Student: The target is [ribosomal protein bS18]-alanine N-acetyltransferase from Moraxella atlantae.

Target sequence: MQNNRTASANYIHQIAHLERVLFDDAWTALSIGHWLSFTGHLAAVRLSLDGQLIGYALISQVFDSADLLRVGIAPDYQRQGIAQQLLTTVTAQLKQQSVERLLLEVREDNTAARALYGKLGFQQIHIRKNYYKNTDGSRCDALILQLDLTTCR

Starting minibinder: MFDKFTPEELFDLLAAILRELRAEGRGVEMDAAISAENGIELLPNVVVPKEIFERVVREFREYVERQAQ

In silico complex, binder last:
Amino acid sequence: MQNNRTASANYIHQIAHLERVLFDDAWTALSIGHWLSFTGHLAAVRLSLDGQLIGYALISQVFDSADLLRVGIAPDYQRQGIAQQLLTTVTAQLKQQSVERLLLEVREDNTAARALYGKLGFQQIHIRKNYYKNTDGSRCDALILQLDLTTCR
Amino acid sequence: MFDKFTPEELFDLLAAILRELRAEGRGVEMDAAISAENGIELLPNVVVPKEIFERVVREFREYVERQAQ
């Protein structure tokens, strides 16, 4: 009964809303739900004191390797270290699950994300030339970054 | 098996757990992980009293079953 009155507050739909706010290639609630039904897929979320969803990360794990597919923070909460805190929590959990490496792809020109990943200890291991297509027809490289979870404390 | 919820249901259950914690004056900023394999994991060091967890899960399962009829 109370759940019906808060259908708009369902967290999967809140993630989808943030996707539309933050990304041009937004995931829908249906896609997120379908994706989460697969083995090895995980959504980590940061929840405020009032139960508001303020951040999320989407992770896919196969054996001892994981990919960070998405990280998003609600606009009113950005630049407060929340992404770093959430990813620190996620990496600690992945270490406990014996995951040995966490990988991601990031646009070369996304200086804020690159700074965050550098602080977390990610290192560039590869580059995919001209991977992203910009709206103006130009292209941008994708950097492949890896965090080694076997040597971190 | 009897604990299998869809991802959307797991997120609804998480919200129900948090509402109950807040109703008891135990609201806290926290991280949670949602997955098909493990359901809901509260991260880090957040302890939901067993009585609250079991009650909320039971009531939520009953709610979900009623919606399926």

All structures and binding outcomes here are computed, not measured.

The first round tries M30I. Binder Met30, on the first strand, rests against target Leu47 and shares a backbone hydrogen bond with it. What happens to binding?

Tutor: It likely drops sharply, so the starting design remains our reference, the best so far. Ile30 keeps the backbone bond but loses the packing, and binder Asp12 loses its hydrogen bond to target Asn10. The shorter, branched side chain may fit less well in this design.

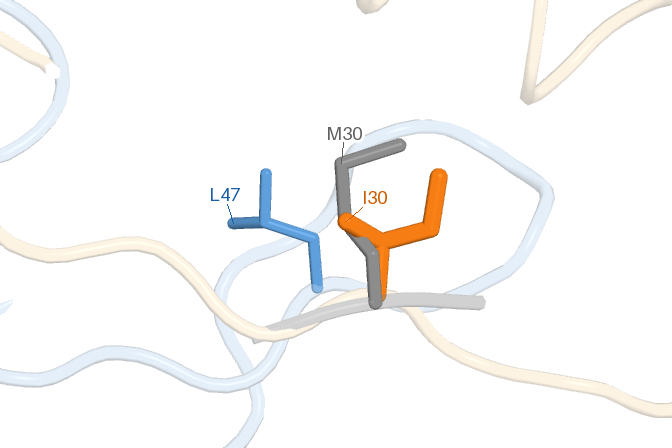
M30I beside target Leu47, with the old side chain gray, the new one orange and target residues blue. Each close-up shows one of several predicted models, with close polar atoms joined by dashes; the text follows the consensus of the predictions, so the two can differ.

Student: Binder Val46 sits in a loop with no lasting target contact. Can the V46E variant out-bind the reference?

Tutor: Yes, it is predicted to, and it becomes the reference. Glu46 makes no lasting contact either, but binder Pro7 and Glu8 now meet target Tyr11, and binder Phe11 reaches target Leu47. The benefit seems indirect.

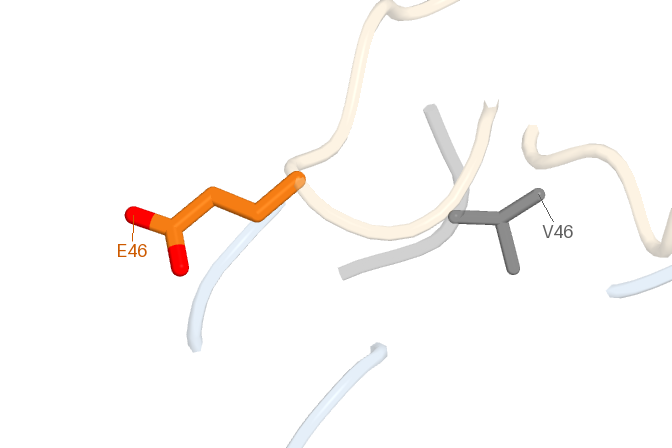
V46E, with no target residue near enough to draw.

Student: Binder Leu18, in the first helix, touches target Leu47 and Gly51. Binder Glu29, in a loop, forms a salt bridge with target Arg46 and touches Ser48. Does L18A+E29D strengthen binding?

Tutor: No, predicted binding gets much weaker, and no reliable bound arrangement emerges. Shortening both side chains may cost packing and charge pairing, but this round cannot separate the two.

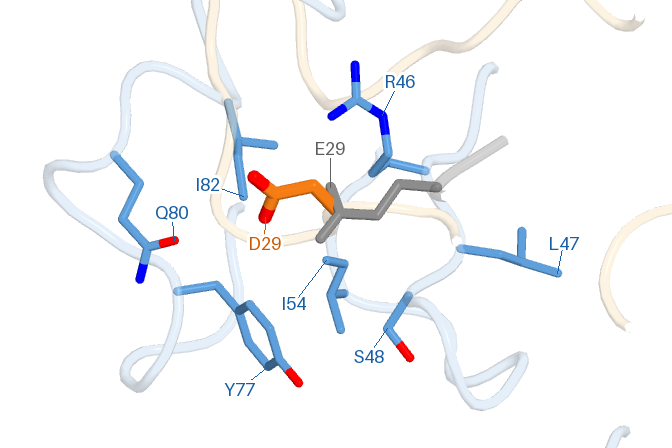
E29D overlaid on the earlier pose, near target Arg46, Leu47 and Ser48.

Student: Binder Ala15, a helical turn from Leu18, also lies against target Gly51. Does A15T+L18S make the binder stickier?

Tutor: No, it is modelled as far less sticky. The binder shifts, with Ser18 against target Leu49 and Thr15 only grazing it, while binder Phe11 leaves target Leu47. Polar side chains probably suit this helix face poorly, though either substitution could be responsible.

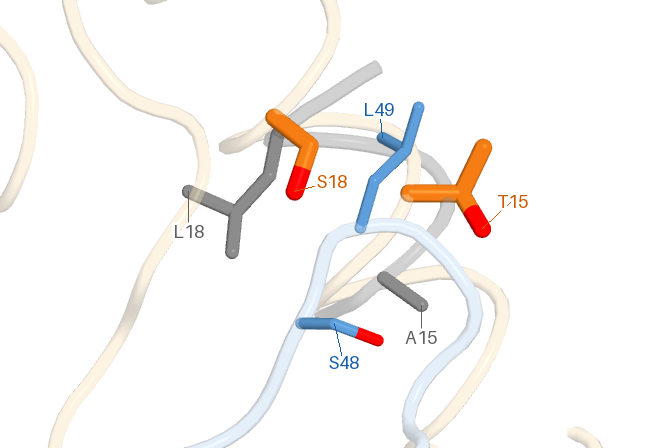
A15T+L18S near target Ser48 and Leu49.

Student: What happens when the binder carries only E29D, changing the partner of target Arg46?

Tutor: Binding probably deteriorates severely, again with no dependable pose. Aspartate keeps the charge but is one carbon shorter, suggesting that the salt bridge needs glutamate's reach.

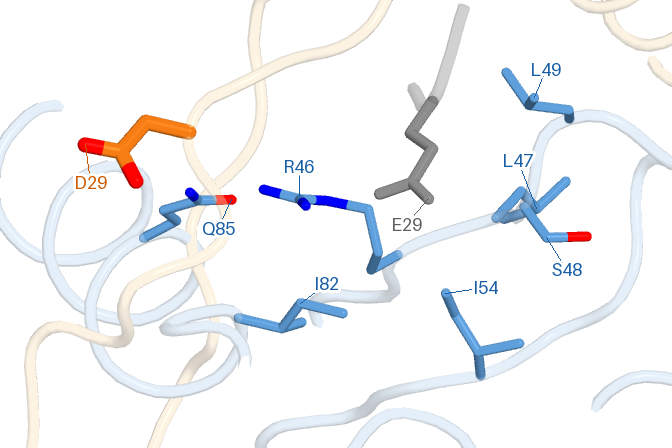
E29D overlaid on the earlier pose, near target Arg46, Ser48 and Leu49.

Student: Binder Phe11, in the first helix, nestles against target Tyr11, Leu47 and Leu53. How does F11M change affinity?

Tutor: It probably lowers it greatly. Met11 holds none of those contacts steadily. A flexible chain seems a poor replacement for a broad aromatic ring on this hydrophobic patch.

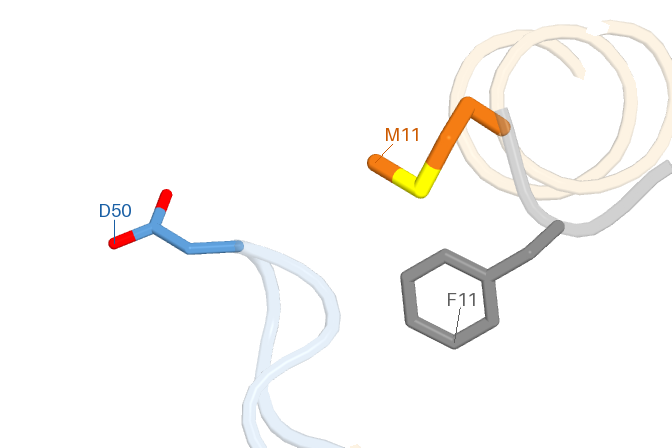
F11M with target Asp50.

Student: On the same helix, binder Pro7 touches target Tyr11, and binder Leu14 touches target Leu47. What happens to binding in the P7Q+L14Y variant?

Tutor: It likely goes far down. Neither new residue keeps a stable contact, and the binder moves, pulling its Phe11 off target Tyr11 and Leu47. Added polarity or bulk may disturb the patch, but the blame cannot be divided.

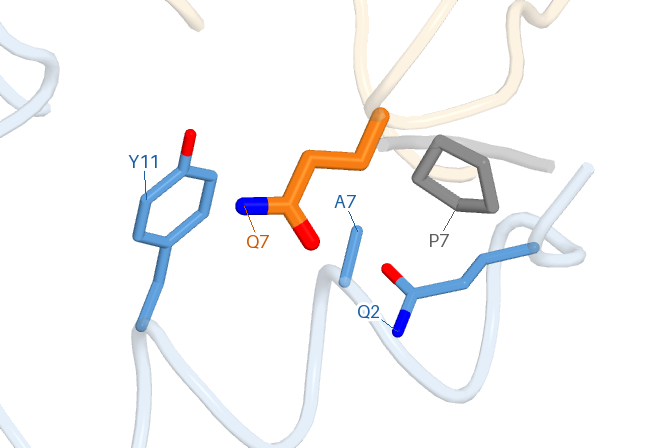
P7Q near target Gln2, Ala7 and Tyr11.

Student: Binder Arg22, late in that helix, touches target Leu49 and forms a salt bridge with Asp50. Binder Met30 has its backbone bond to target Leu47. Can R22A+M30I out-bind the reference?

Tutor: Yes, in the prediction it can, and both substitutions join V46E in the reference. Ala22 only brushes target Leu49 and Asp50, while Ile30 keeps the backbone bond. Binder Asn45 and Val47 gain contacts with target Thr89 and Gln85, respectively, so the binder may settle more favorably. M30I alone hurt earlier, but that design also lacked V46E, so the gain cannot be assigned to R22A alone.

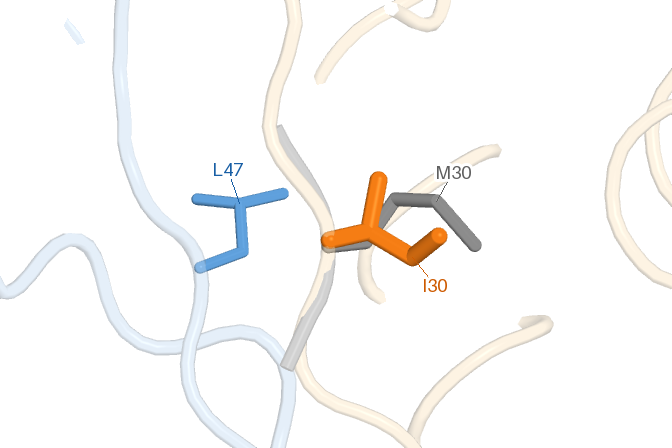
M30I beside target Leu47.

Student: Binder Ile40, on the second strand, has no persistent target contact. Does I40L strengthen binding?

Tutor: No, computed binding is much weaker. Leu40 also stays off the target, yet the pose changes and the first helix loses contacts with target Tyr11, Leu47 and Gly51. Ile40 may support the binder's own fold.

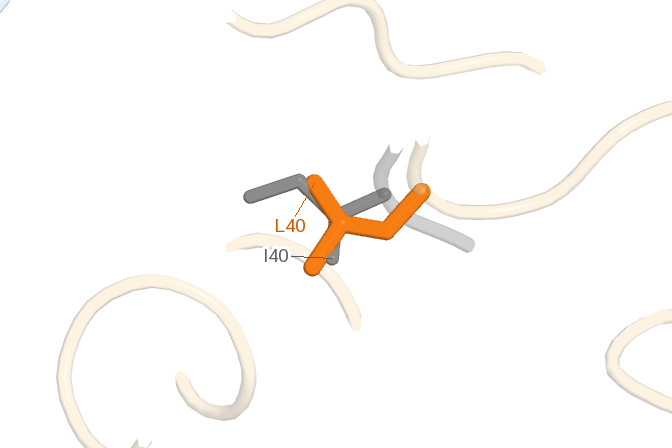
I40L, with no target residue within drawing range.

Student: Binder Phe2 and Thr6, in the opening loop, have no regular target partners. Does F2N+T6S make the binder stickier?

Tutor: No, it is predicted to be about equally sticky, so the reference stands. Neither replacement engages the target, which may explain the tie.

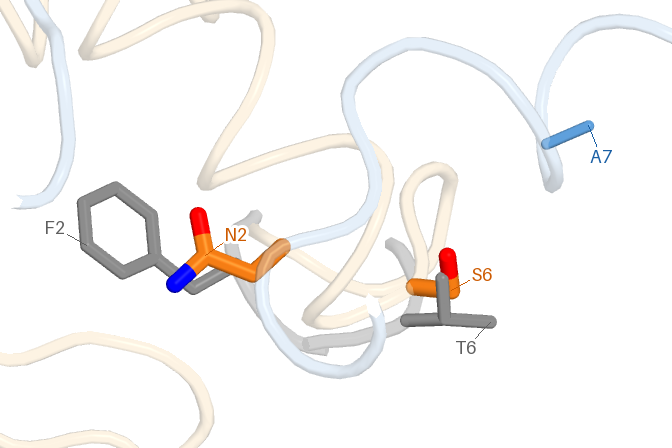
F2N+T6S with target Ala7.

Student: What happens when the binder carries just T6S, at that noncontacting loop position?

Tutor: Binding probably stays level. Ser6 finds no steady partner, and threonine's methyl group appears dispensable.

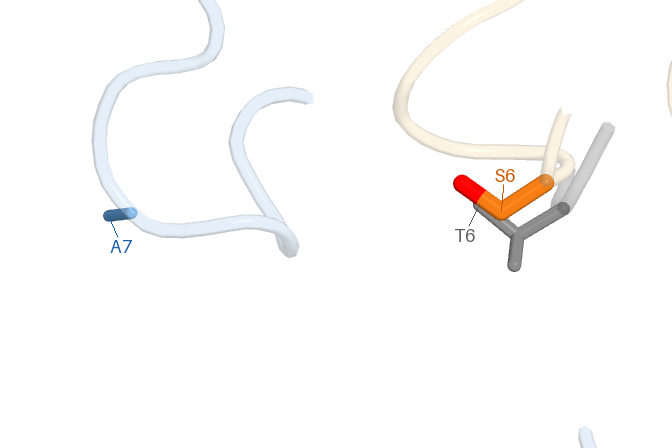
T6S with target Ala7.

Student: And how does F2N, at the other noncontacting position, change affinity by itself?

Tutor: It probably leaves it about unchanged, with Asn2 also unengaged. The pair's tie therefore seems to hide no opposing effects. Neither substitution is kept.

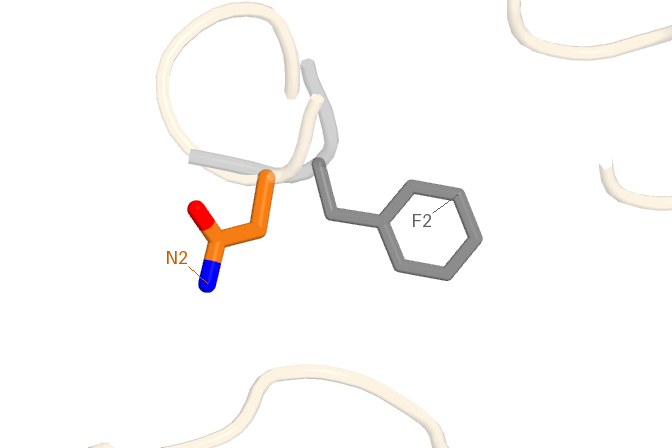
F2N, with no target residue close enough to show.

Student: Binder Pro7 now only grazes target Tyr11. What happens to binding in the P7E variant?

Tutor: It likely falls steeply. Glu7 does lie against target Tyr11, while binder Glu29 loses contact with target Leu49. These contacts hardly explain the drop; perhaps proline's rigidity helps set the start of the helix.

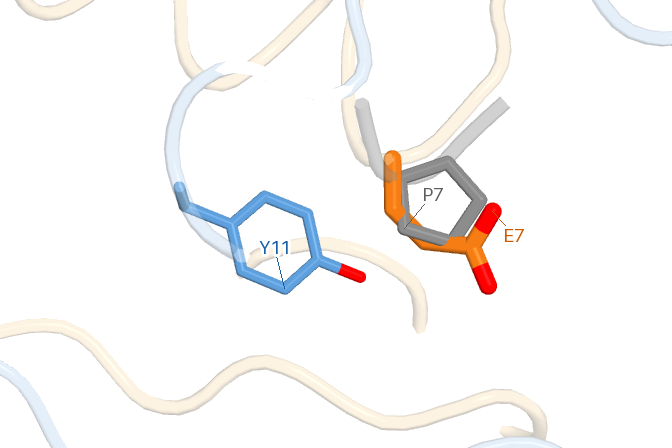
P7E beside target Tyr11.

Student: Binder Gln67, in the second helix, skims target Met1 and Arg5, while binder Thr6 has no steady partner. Can T6S+Q67R out-bind the reference?

Tutor: No, it is predicted to fall short. Neither new residue holds a target contact. Since T6S alone is neutral, Q67R is the likelier cause, possibly through repulsion from target Arg5.

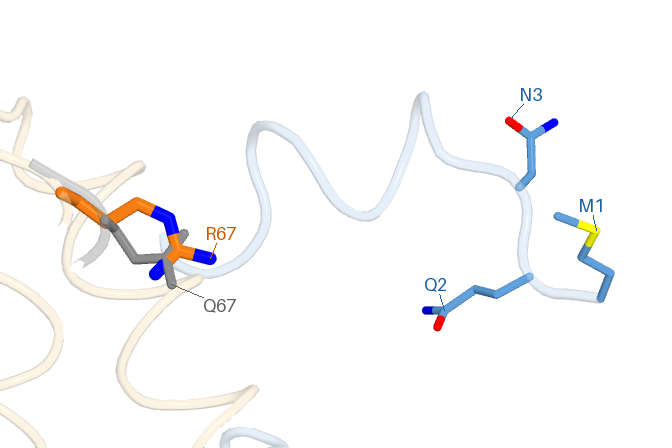
Q67R near target Met1, Gln2 and Asn3.

Student: Binder Glu8, early in the first helix, leans on target Ala9 and Tyr11. Does T6S+E8G strengthen binding?

Tutor: No, modelled binding weakens greatly. Ser6 stays unengaged and Gly8 scarcely reaches target Ile12. The helix moves toward target Leu36 and Ser37, giving up contacts with Leu47 and Gly51. Glycine is the probable cause, since it removes a packing side chain and tends to loosen helices.

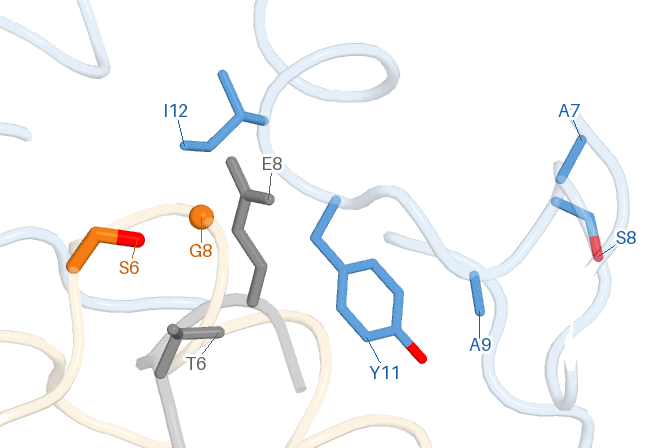
T6S+E8G near target Ala9, Tyr11 and Ile12.

Student: Binder Leu18 still sits against target Leu47 and Gly51. How does L18F change affinity?

Tutor: It probably changes little, and leucine stays. Phe18 retains target Leu47 in a shifted pose. Binder Pro7 gains target Gly33, Leu36 and Ser37, while binder Glu8, Phe11 and Ala15 lose contacts, so gains and losses may balance.

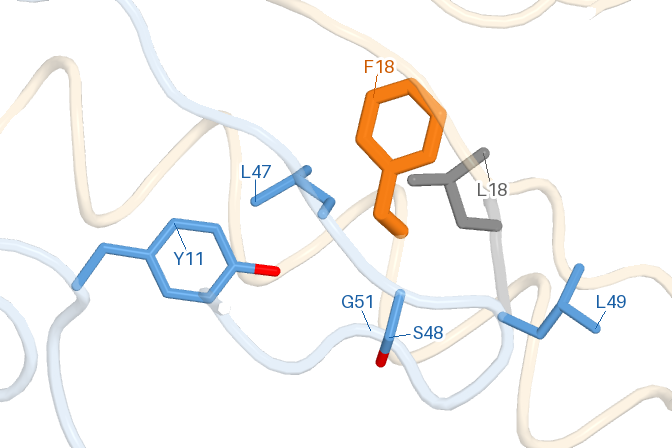
L18F among target Tyr11, Leu47, Leu49 and Gly51.

Student: Which design comes out best overall?

Tutor: R22A+M30I+V46E, which has a confidently modelled interface and is predicted to bind far better than the start.

Its sequence: MFDKFTPEELFDLLAAILRELAAEGRGVEIDAAISAENGIELLPNEVVPKEIFERVVREFREYVERQAQ

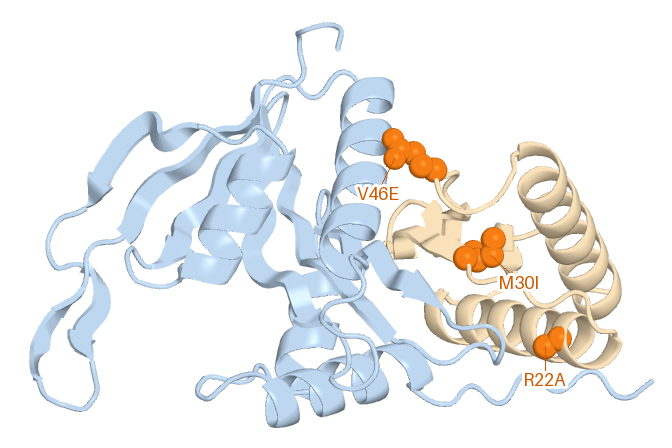
The final complex, with the target pale blue, the binder pale orange and the side chains of R22A+M30I+V46E as orange spheres.

Student: So what does this target want from a binder?

Tutor: The predictions favor a strand and a helix working together. Binder positions 30, 32 and 34 make backbone hydrogen bonds with target Leu47, Val45 and Ala43. Acidic binder residues Glu29 and Asp31 pair with target Arg46, and position 29 appears to need glutamate's length.

On the helix, they favor aromatic Phe11 against target Tyr11, Leu47 and Leu53, supported by binder Leu14, a small Ala15, and leucine or phenylalanine at 18. They also favor keeping binder Pro7, Glu8, Ile40 and Gln67, with glutamate at 46 and Ala22 together with Ile30. The salt bridge to target Asp50 appears expendable in that combination.

They argue against shortening binder Glu29, making the helix's hydrophobic face polar, or placing glycine at 8. Even a conservative substitution without direct target contact, such as I40L, can cost much predicted binding.